Target, a bacterial type II ParE-like toxin domain protein: MTKVTHVTQTPSFKKAVKKLHKNQKSDLDKAVKELIKNPLLGEPKKGDLAFMRVYKFKMIKQLTLLGYCYEDDAVVLELLTFGSHENFYRDAKKLL

Starting design, a 63-residue minibinder: MSREEFKKIFGKFLSDSDFEAFMAAYEAGDLKSLSALYNKYKKNPQARRHFIGVLLILDAANQ

Folding the sequences together gives this model.
């Protein structure tokens, strides 16, 4: 059973975390812990993009998407960004 | 995004020929060709992050 031993964050992810209130951060931390336990929980993107996944969870009753990278056999979980459905895809530019 | 903006981001990582291939693939929406370039450059963490951003932008356009 492959286990995640390293978690990395993009600058965009770190910036988004800094804006969170305490309760929101608690919900995000729980979601990240679930992904550390099973990084395959998020839905993979199609085809050649399958190393990218999106995990859906509730952050203070709001459906939130967490984008991350995980490749099979890897021990690294790379957190990309998170946000509401509308903002998540709209804000992908911030990863550049 | 303009060609000039992409050149500022990717020009320091990509060879000139790969940058032209990148622009052609991006303009055509060719995710397969972009993914191949990503795989070629993904060992550089900065280039990897920029490619992931572009791939998500194009994937969103298909939503």
């Amino acid at each position: 059973m492959t286990k995640v031993t390293h978690v990395t964050q993009t600058p965009s992810f770190k910036k988004a975390v800094k804006k969170l209130h305490k309760n929101q951060k608690s919900d995000l931390d729980k979601a990240v812990k679930e992904l550390i336990k099973n990084p395959l929980l998020g839905e993979p993107k199609k085809g050649d993009l399958a190393f990218m996944r999106v995990y859906k969870f509730k952050m203070i009753k709001q459906l939130t998407l967490l984008g991350y990278c995980y490749e099979d056999d890897a021990v690294v979980l790379e957190l990309l960004t998170f946000g509401s459905h509308e903002n998540f895809y709209r804000d992908a530019k911030k990863l550049l | 995004m303009s060609r000039e903006e992409f050149k500022k981001i990717f020009g320091k990582f990509l060879s000139d020929s790969d940058f032209e291939a990148f622009m052609a693939a991006y303009e055509a929406g060719d995710l397969k060709s972009l993914s191949a370039l990503y795989n070629k450059y993904k060992k550089n963490p900065q280039a990897r992050r920029h490619f992931i951003g572009v791939l998500l932008i194009l994937d969103a356009a298909n939503q």

The binder's fourth helix carries most of the interface, lying against target Leu49, Met52, Leu80, Tyr89, Ala92 and Leu96. Two salt bridges accompany this hydrophobic surface: binder Arg48 to target Glu78, and binder Asp59 to target Lys45. The third helix meets the target loop bearing Asp48, Leu49 and Phe51.

All structures and effects on binding here are computed predictions, so they may be mistaken. Each candidate carries mutations in the binder and is compared with the incumbent, the best design so far.

## Candidate 1: S35R

Binder Ser35, in the third helix, only grazes target Asp48 and Leu49. What does S35R do, putting a positive charge near that aspartate?

Result: The candidate ranks worse and is set aside. No reliable bound structure emerges, so contacts cannot tell us why.

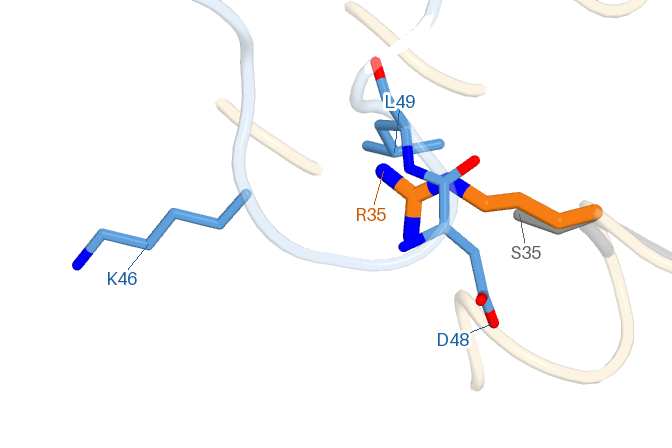
S35R overlaid on the incumbent's pose, with the old side chain gray, the new one orange, and target Lys46, Asp48 and Leu49 blue. Only one of the repeated predictions is pictured each time, with dashes for its possible hydrogen bonds; only those that persist from model to model count as bonds in the text.

## Candidate 2: G53L

In the fourth helix, binder Gly53 scarcely reaches target Ala92, Leu95 and Leu96. How does G53L fare, adding a hydrophobic side chain there?

Result: It is expected to be a weaker binder, and the starting design stays. Its placement on the target is uncertain, leaving the cause open.

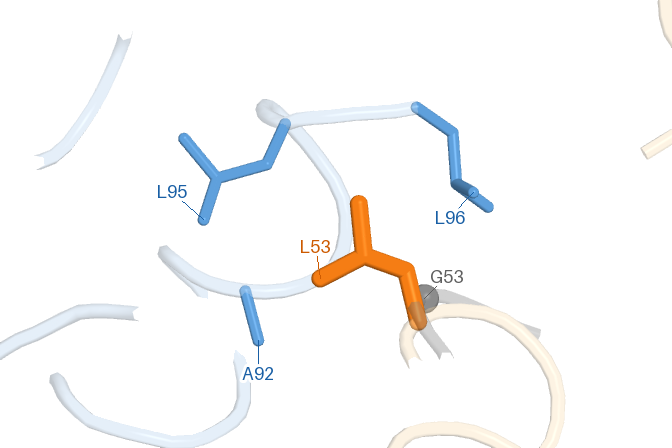
G53L beside target Ala92, Leu95 and Leu96.

## Candidate 3: S35R, R49D, H50K

Binder Ser35 skims target Asp48 and Leu49, binder Arg49 brushes target Thr10, Pro11 and Leu95, and binder His50 rests on target Leu96. What happens when S35R, R49D and H50K come together?

Result: The candidate ranks far better, and all three mutations carry forward. Binder Arg35 hydrogen-bonds to the backbone of target Asp48 and lies against target Phe51. Binder Asp49 meets target Pro11 and hydrogen-bonds to both side chain and backbone of target Ser12. Binder Lys50 keeps the contact with target Leu96 and bonds to the backbones of target Leu95 and Leu96. Binder Val54, Leu55 and Leu56 also gain packing.

Aspartate suits the exposed backbone NH groups at a helix's start, which may explain its fit by target Ser12. Still, no single mutation can take the credit, and S35R alone ranks worse.

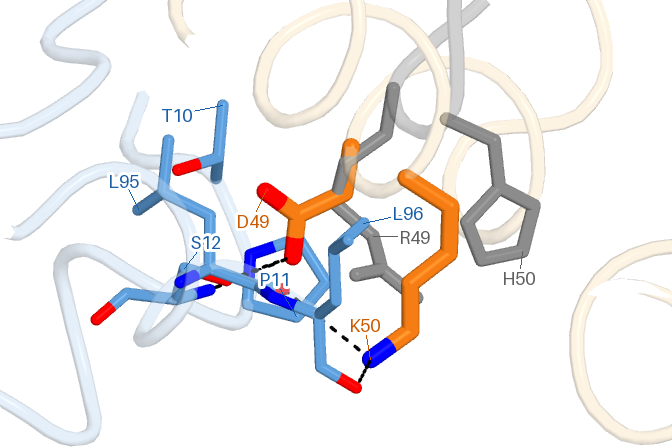
R49D and H50K with target Thr10, Pro11, Ser12, Leu95 and Leu96.

## Candidate 4: R48F

Binder Arg48 forms a salt bridge with target Glu78. What comes of R48F, which trades charge for an aromatic ring?

Result: A far weaker binder is expected, with no dependable pose. Phenylalanine cannot pair with glutamate, so the lost bridge is the likely cause.

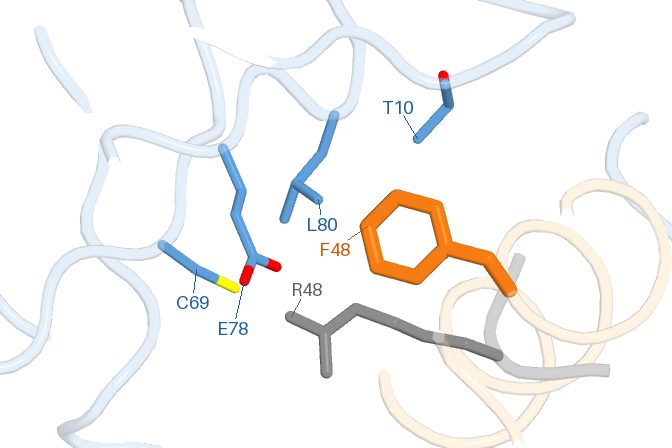
R48F among target Thr10, Cys69, Glu78 and Leu80.

## Candidate 5: G53L

Binder Gly53 still makes only glancing contact with target Ala92, Leu95 and Leu96. How does G53L fare on the present incumbent?

Result: It ranks better and becomes the incumbent. Binder Leu53 nestles against target Ser12, Leu95 and Leu96. Elsewhere, binder Asp49 adds a hydrogen bond to target Thr10, while binder Arg35 and Leu56 gain packing against target Asp48 and Phe88, respectively. The same mutation ranks worse on the starting design, so the three adopted changes may position the helix to let leucine fit.

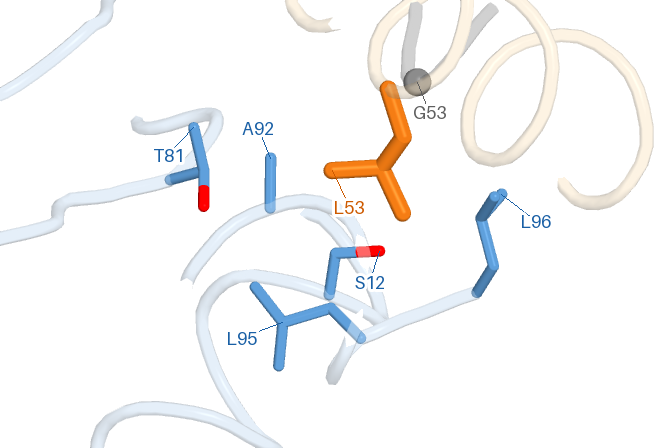
G53L with target Ser12, Thr81, Ala92, Leu95 and Leu96.

## Candidate 6: D59E

Binder Asp59 pairs with target Lys45 and leans on target Leu49. Does lengthening it by one carbon, D59E, matter?

Result: The ranking is essentially unchanged, and the incumbent stays. Glutamate keeps both contacts, suggesting that either acid can reach.

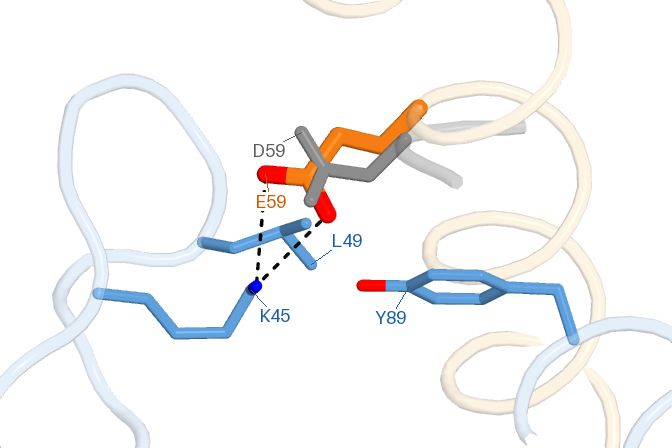
D59E near target Lys45, Leu49 and Tyr89.

## Candidate 7: M1Y, L53T, D59W

Binder Met1, at the chain's start, touches target Leu96; binder Leu53 meets target Ser12, Leu95 and Leu96; and binder Asp59 bridges to target Lys45. Where do M1Y, L53T and D59W take the design?

Result: Together they rank far worse, without a trustworthy bound structure. Threonine offers less hydrophobic surface and tryptophan cannot form the salt bridge, but any of the three could contribute.

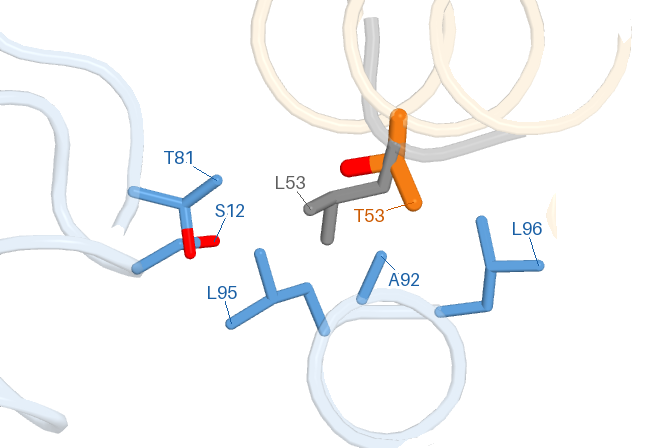
L53T facing target Ser12, Thr81, Ala92, Leu95 and Leu96.

## Candidate 8: Q46E

Binder Gln46, early in the fourth helix, just brushes target Pro11. What does a negative charge there, Q46E, bring?

Result: The candidate is expected to be a weaker binder and is dropped. Binder Glu46 holds no consistent contact with the target. Repulsion from nearby binder Asp49 is conceivable, though the contacts supply no explanation.

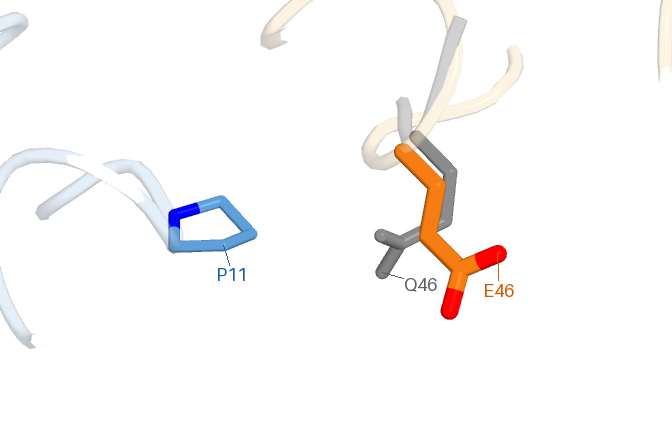
Q46E next to target Pro11.

## Candidate 9: L56Q

Binder Leu56 sits against target Lys45, Met52 and Phe88. How does the site take to L56Q, similar in size but polar?

Result: This one ranks far worse and cannot be placed with confidence. Burying an amide among methionine and phenylalanine probably costs hydrogen bonds to water that those neighbours cannot replace.

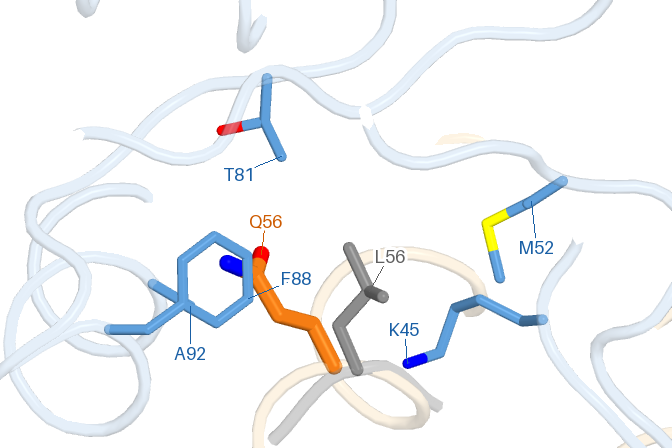
L56Q overlaid on the incumbent's pose, with target Lys45, Met52, Thr81, Phe88 and Ala92.

## Candidate 10: K32R

Binder Lys32, in the third helix, lies just within reach of target Asp48. Does K32R change anything?

Result: It ranks about level with the incumbent, so lysine stays. Arginine keeps the charge and the same marginal contact, which likely explains the tie.

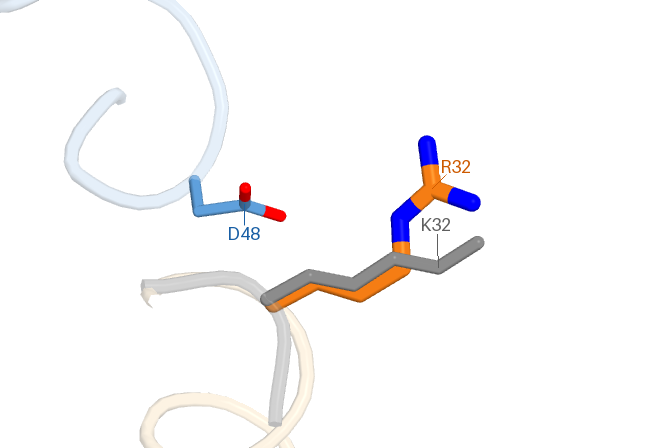
K32R beside target Asp48.

## Candidate 11: I57K, D59P, A61S

Late in the fourth helix, binder Ile57 contacts target Tyr89, Ala92, Lys93 and Leu96. Binder Asp59 pairs with target Lys45, and binder Ala61 touches target Tyr89. What follows from I57K, D59P and A61S?

Result: The trio is expected to be a far weaker binder, and its pose is unresolved. Lysine brings charge into hydrophobic packing, while proline removes an acid and tends to break helices. Both are plausible causes, though neither is isolated.

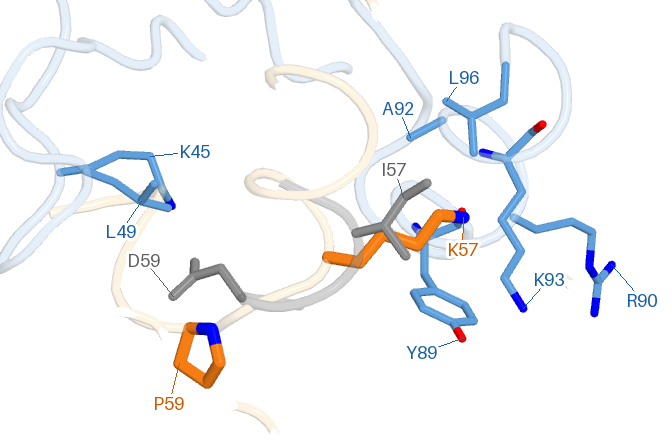
I57K and D59P overlaid on the incumbent's pose, with target residues including Lys45, Leu49, Tyr89, Lys93 and Leu96.

## Candidate 12: R35F

Binder Arg35 hydrogen-bonds to the backbone of target Asp48 and rests against that residue and target Phe51. What is the effect of R35F?

Result: The candidate ranks better and takes over as incumbent. Binder Phe35 gives up the hydrogen bond but keeps both packing partners. A rigid ring may complement target Phe51 more closely than a flexible, charged chain does.

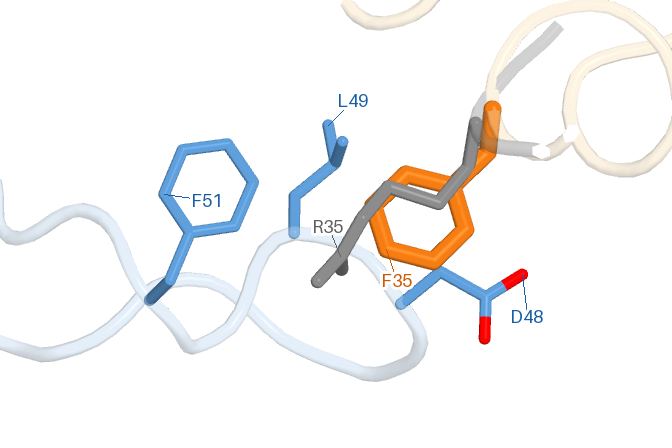
R35F with target Asp48, Leu49 and Phe51.

## Candidate 13: L53V

Binder Leu53 now touches target Ser12, Thr81, Leu95 and Leu96. How does L53V, smaller but still hydrophobic, compare?

Result: It ranks far worse, so leucine remains. Binder Val53 packs only against target Ala92 and Leu96, and binder Leu56 loses target Lys45. Valine probably lacks the reach, and its branching near the backbone suits helices less well.

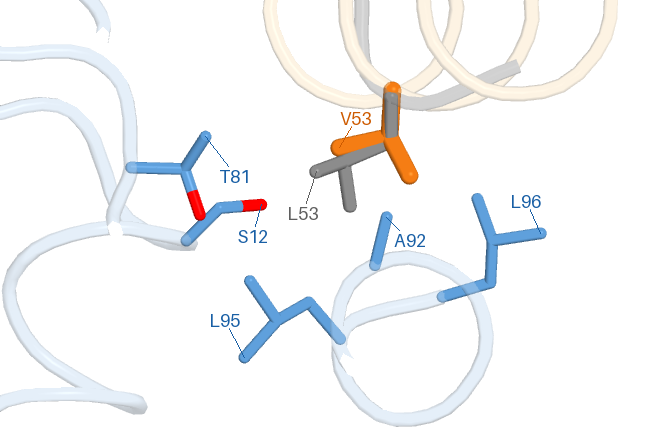
L53V among target Ser12, Thr81, Ala92, Leu95 and Leu96.

## Candidate 14: Y38N, D49N, D59V

Binder Tyr38, in the third helix, lies on target Phe51; binder Asp49 hydrogen-bonds to target Thr10 and Ser12; and binder Asp59 pairs with target Lys45. What do Y38N, D49N and D59V do together?

Result: They are expected to make a far weaker binder, for which no convincing pose appears. An aromatic ring and two acids vanish at once, so we cannot say which loss matters most.

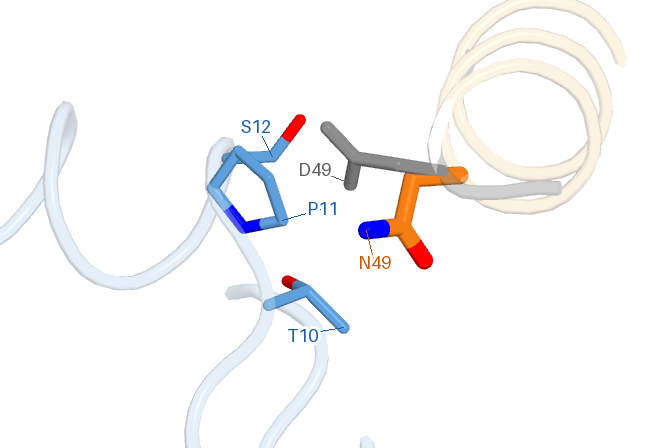
D49N overlaid on the incumbent's pose, with target Thr10, Pro11 and Ser12.

## Candidate 15: F35L

Binder Phe35 rests on target Asp48 and Phe51. What if F35L replaces its ring with an aliphatic side chain?

Result: The two designs rank about the same, and phenylalanine is kept. Binder Leu35 contacts target Asp48 and Leu49, apparently exchanging one hydrophobic partner for another, so aromaticity seems optional here.

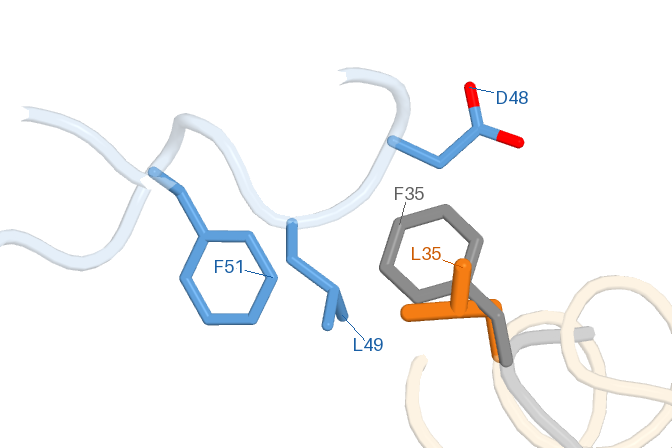
F35L beside target Asp48, Leu49 and Phe51.

## Candidate 16: K32H, R48E, L55F

In this incumbent, binder Lys32 forms a salt bridge with target Asp48. Binder Arg48 pairs with target Glu78, and binder Leu55 touches target Leu49. How do K32H, R48E and L55F fare?

Result: The candidate ranks far worse and is not kept. Binder His32 hardly reaches target Asp48, and binder Glu48 sits close to the like-charged target Glu78. Binder Phe55 spans target Leu49 and Phe51, while other contacts shift, including loss of the hydrogen bond to target Thr10. The broken bridges and repulsion likely outweigh any added packing, although the mutations are not tested separately.

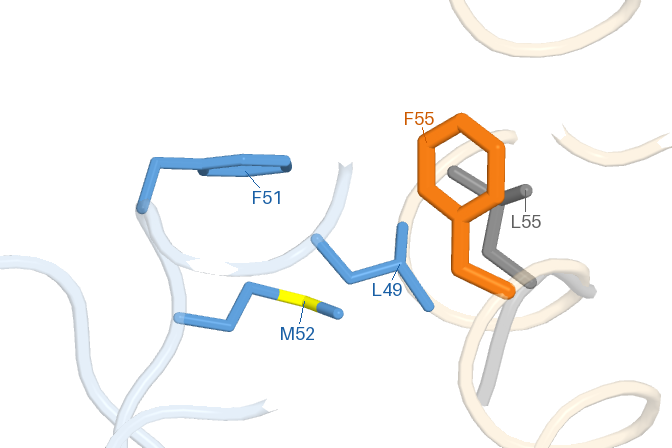
L55F with target Leu49, Phe51 and Met52.

## What the predictions favor

The best design is candidate 12, which carries S35F, R49D, H50K and G53L relative to the start. It is expected to be a far stronger binder than the starting design, and its interface is confidently predicted.

Final sequence: MSREEFKKIFGKFLSDSDFEAFMAAYEAGDLKSLFALYNKYKKNPQARDKFILVLLILDAANQ

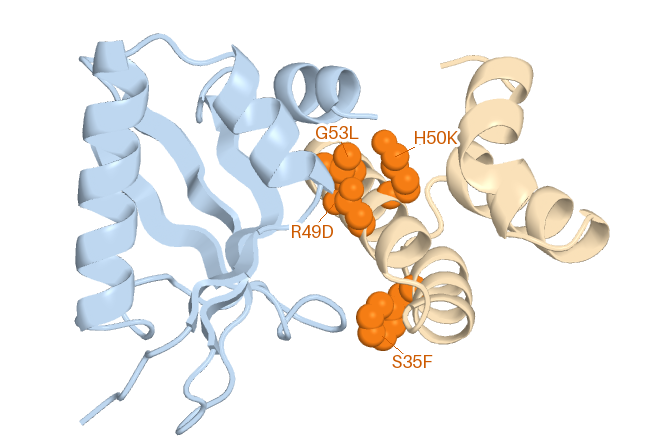
The final complex, with the target pale blue, the binder pale orange and side chains that differ from the start as orange spheres.

The predictions favor a hydrophobic face on the binder's fourth helix, built around Leu53, Leu56 and Ile57 and covering target Met52, Phe88, Tyr89, Leu95 and Leu96. Leucine at binder position 53 helps only after other changes are in place. On the third helix, they favor phenylalanine or leucine at position 35, with binder Tyr38 retained against target Phe51.

Around that core, they favor matched polar partners: binder Arg48 for target Glu78, and either acid at binder position 59 for target Lys45. Binder Asp49 and Lys50, adopted together, supply hydrogen bonds to target Thr10, Ser12 and the Leu96 backbone.

They disfavor shortening binder Leu53 to valine, making binder Leu56 polar, and removing the positive charge of binder Arg48, with a smaller penalty for glutamate at binder position 46. Every combination lacking an acid at binder position 59 also ranks far worse, so keeping that charge looks prudent, even though its loss is never tested alone.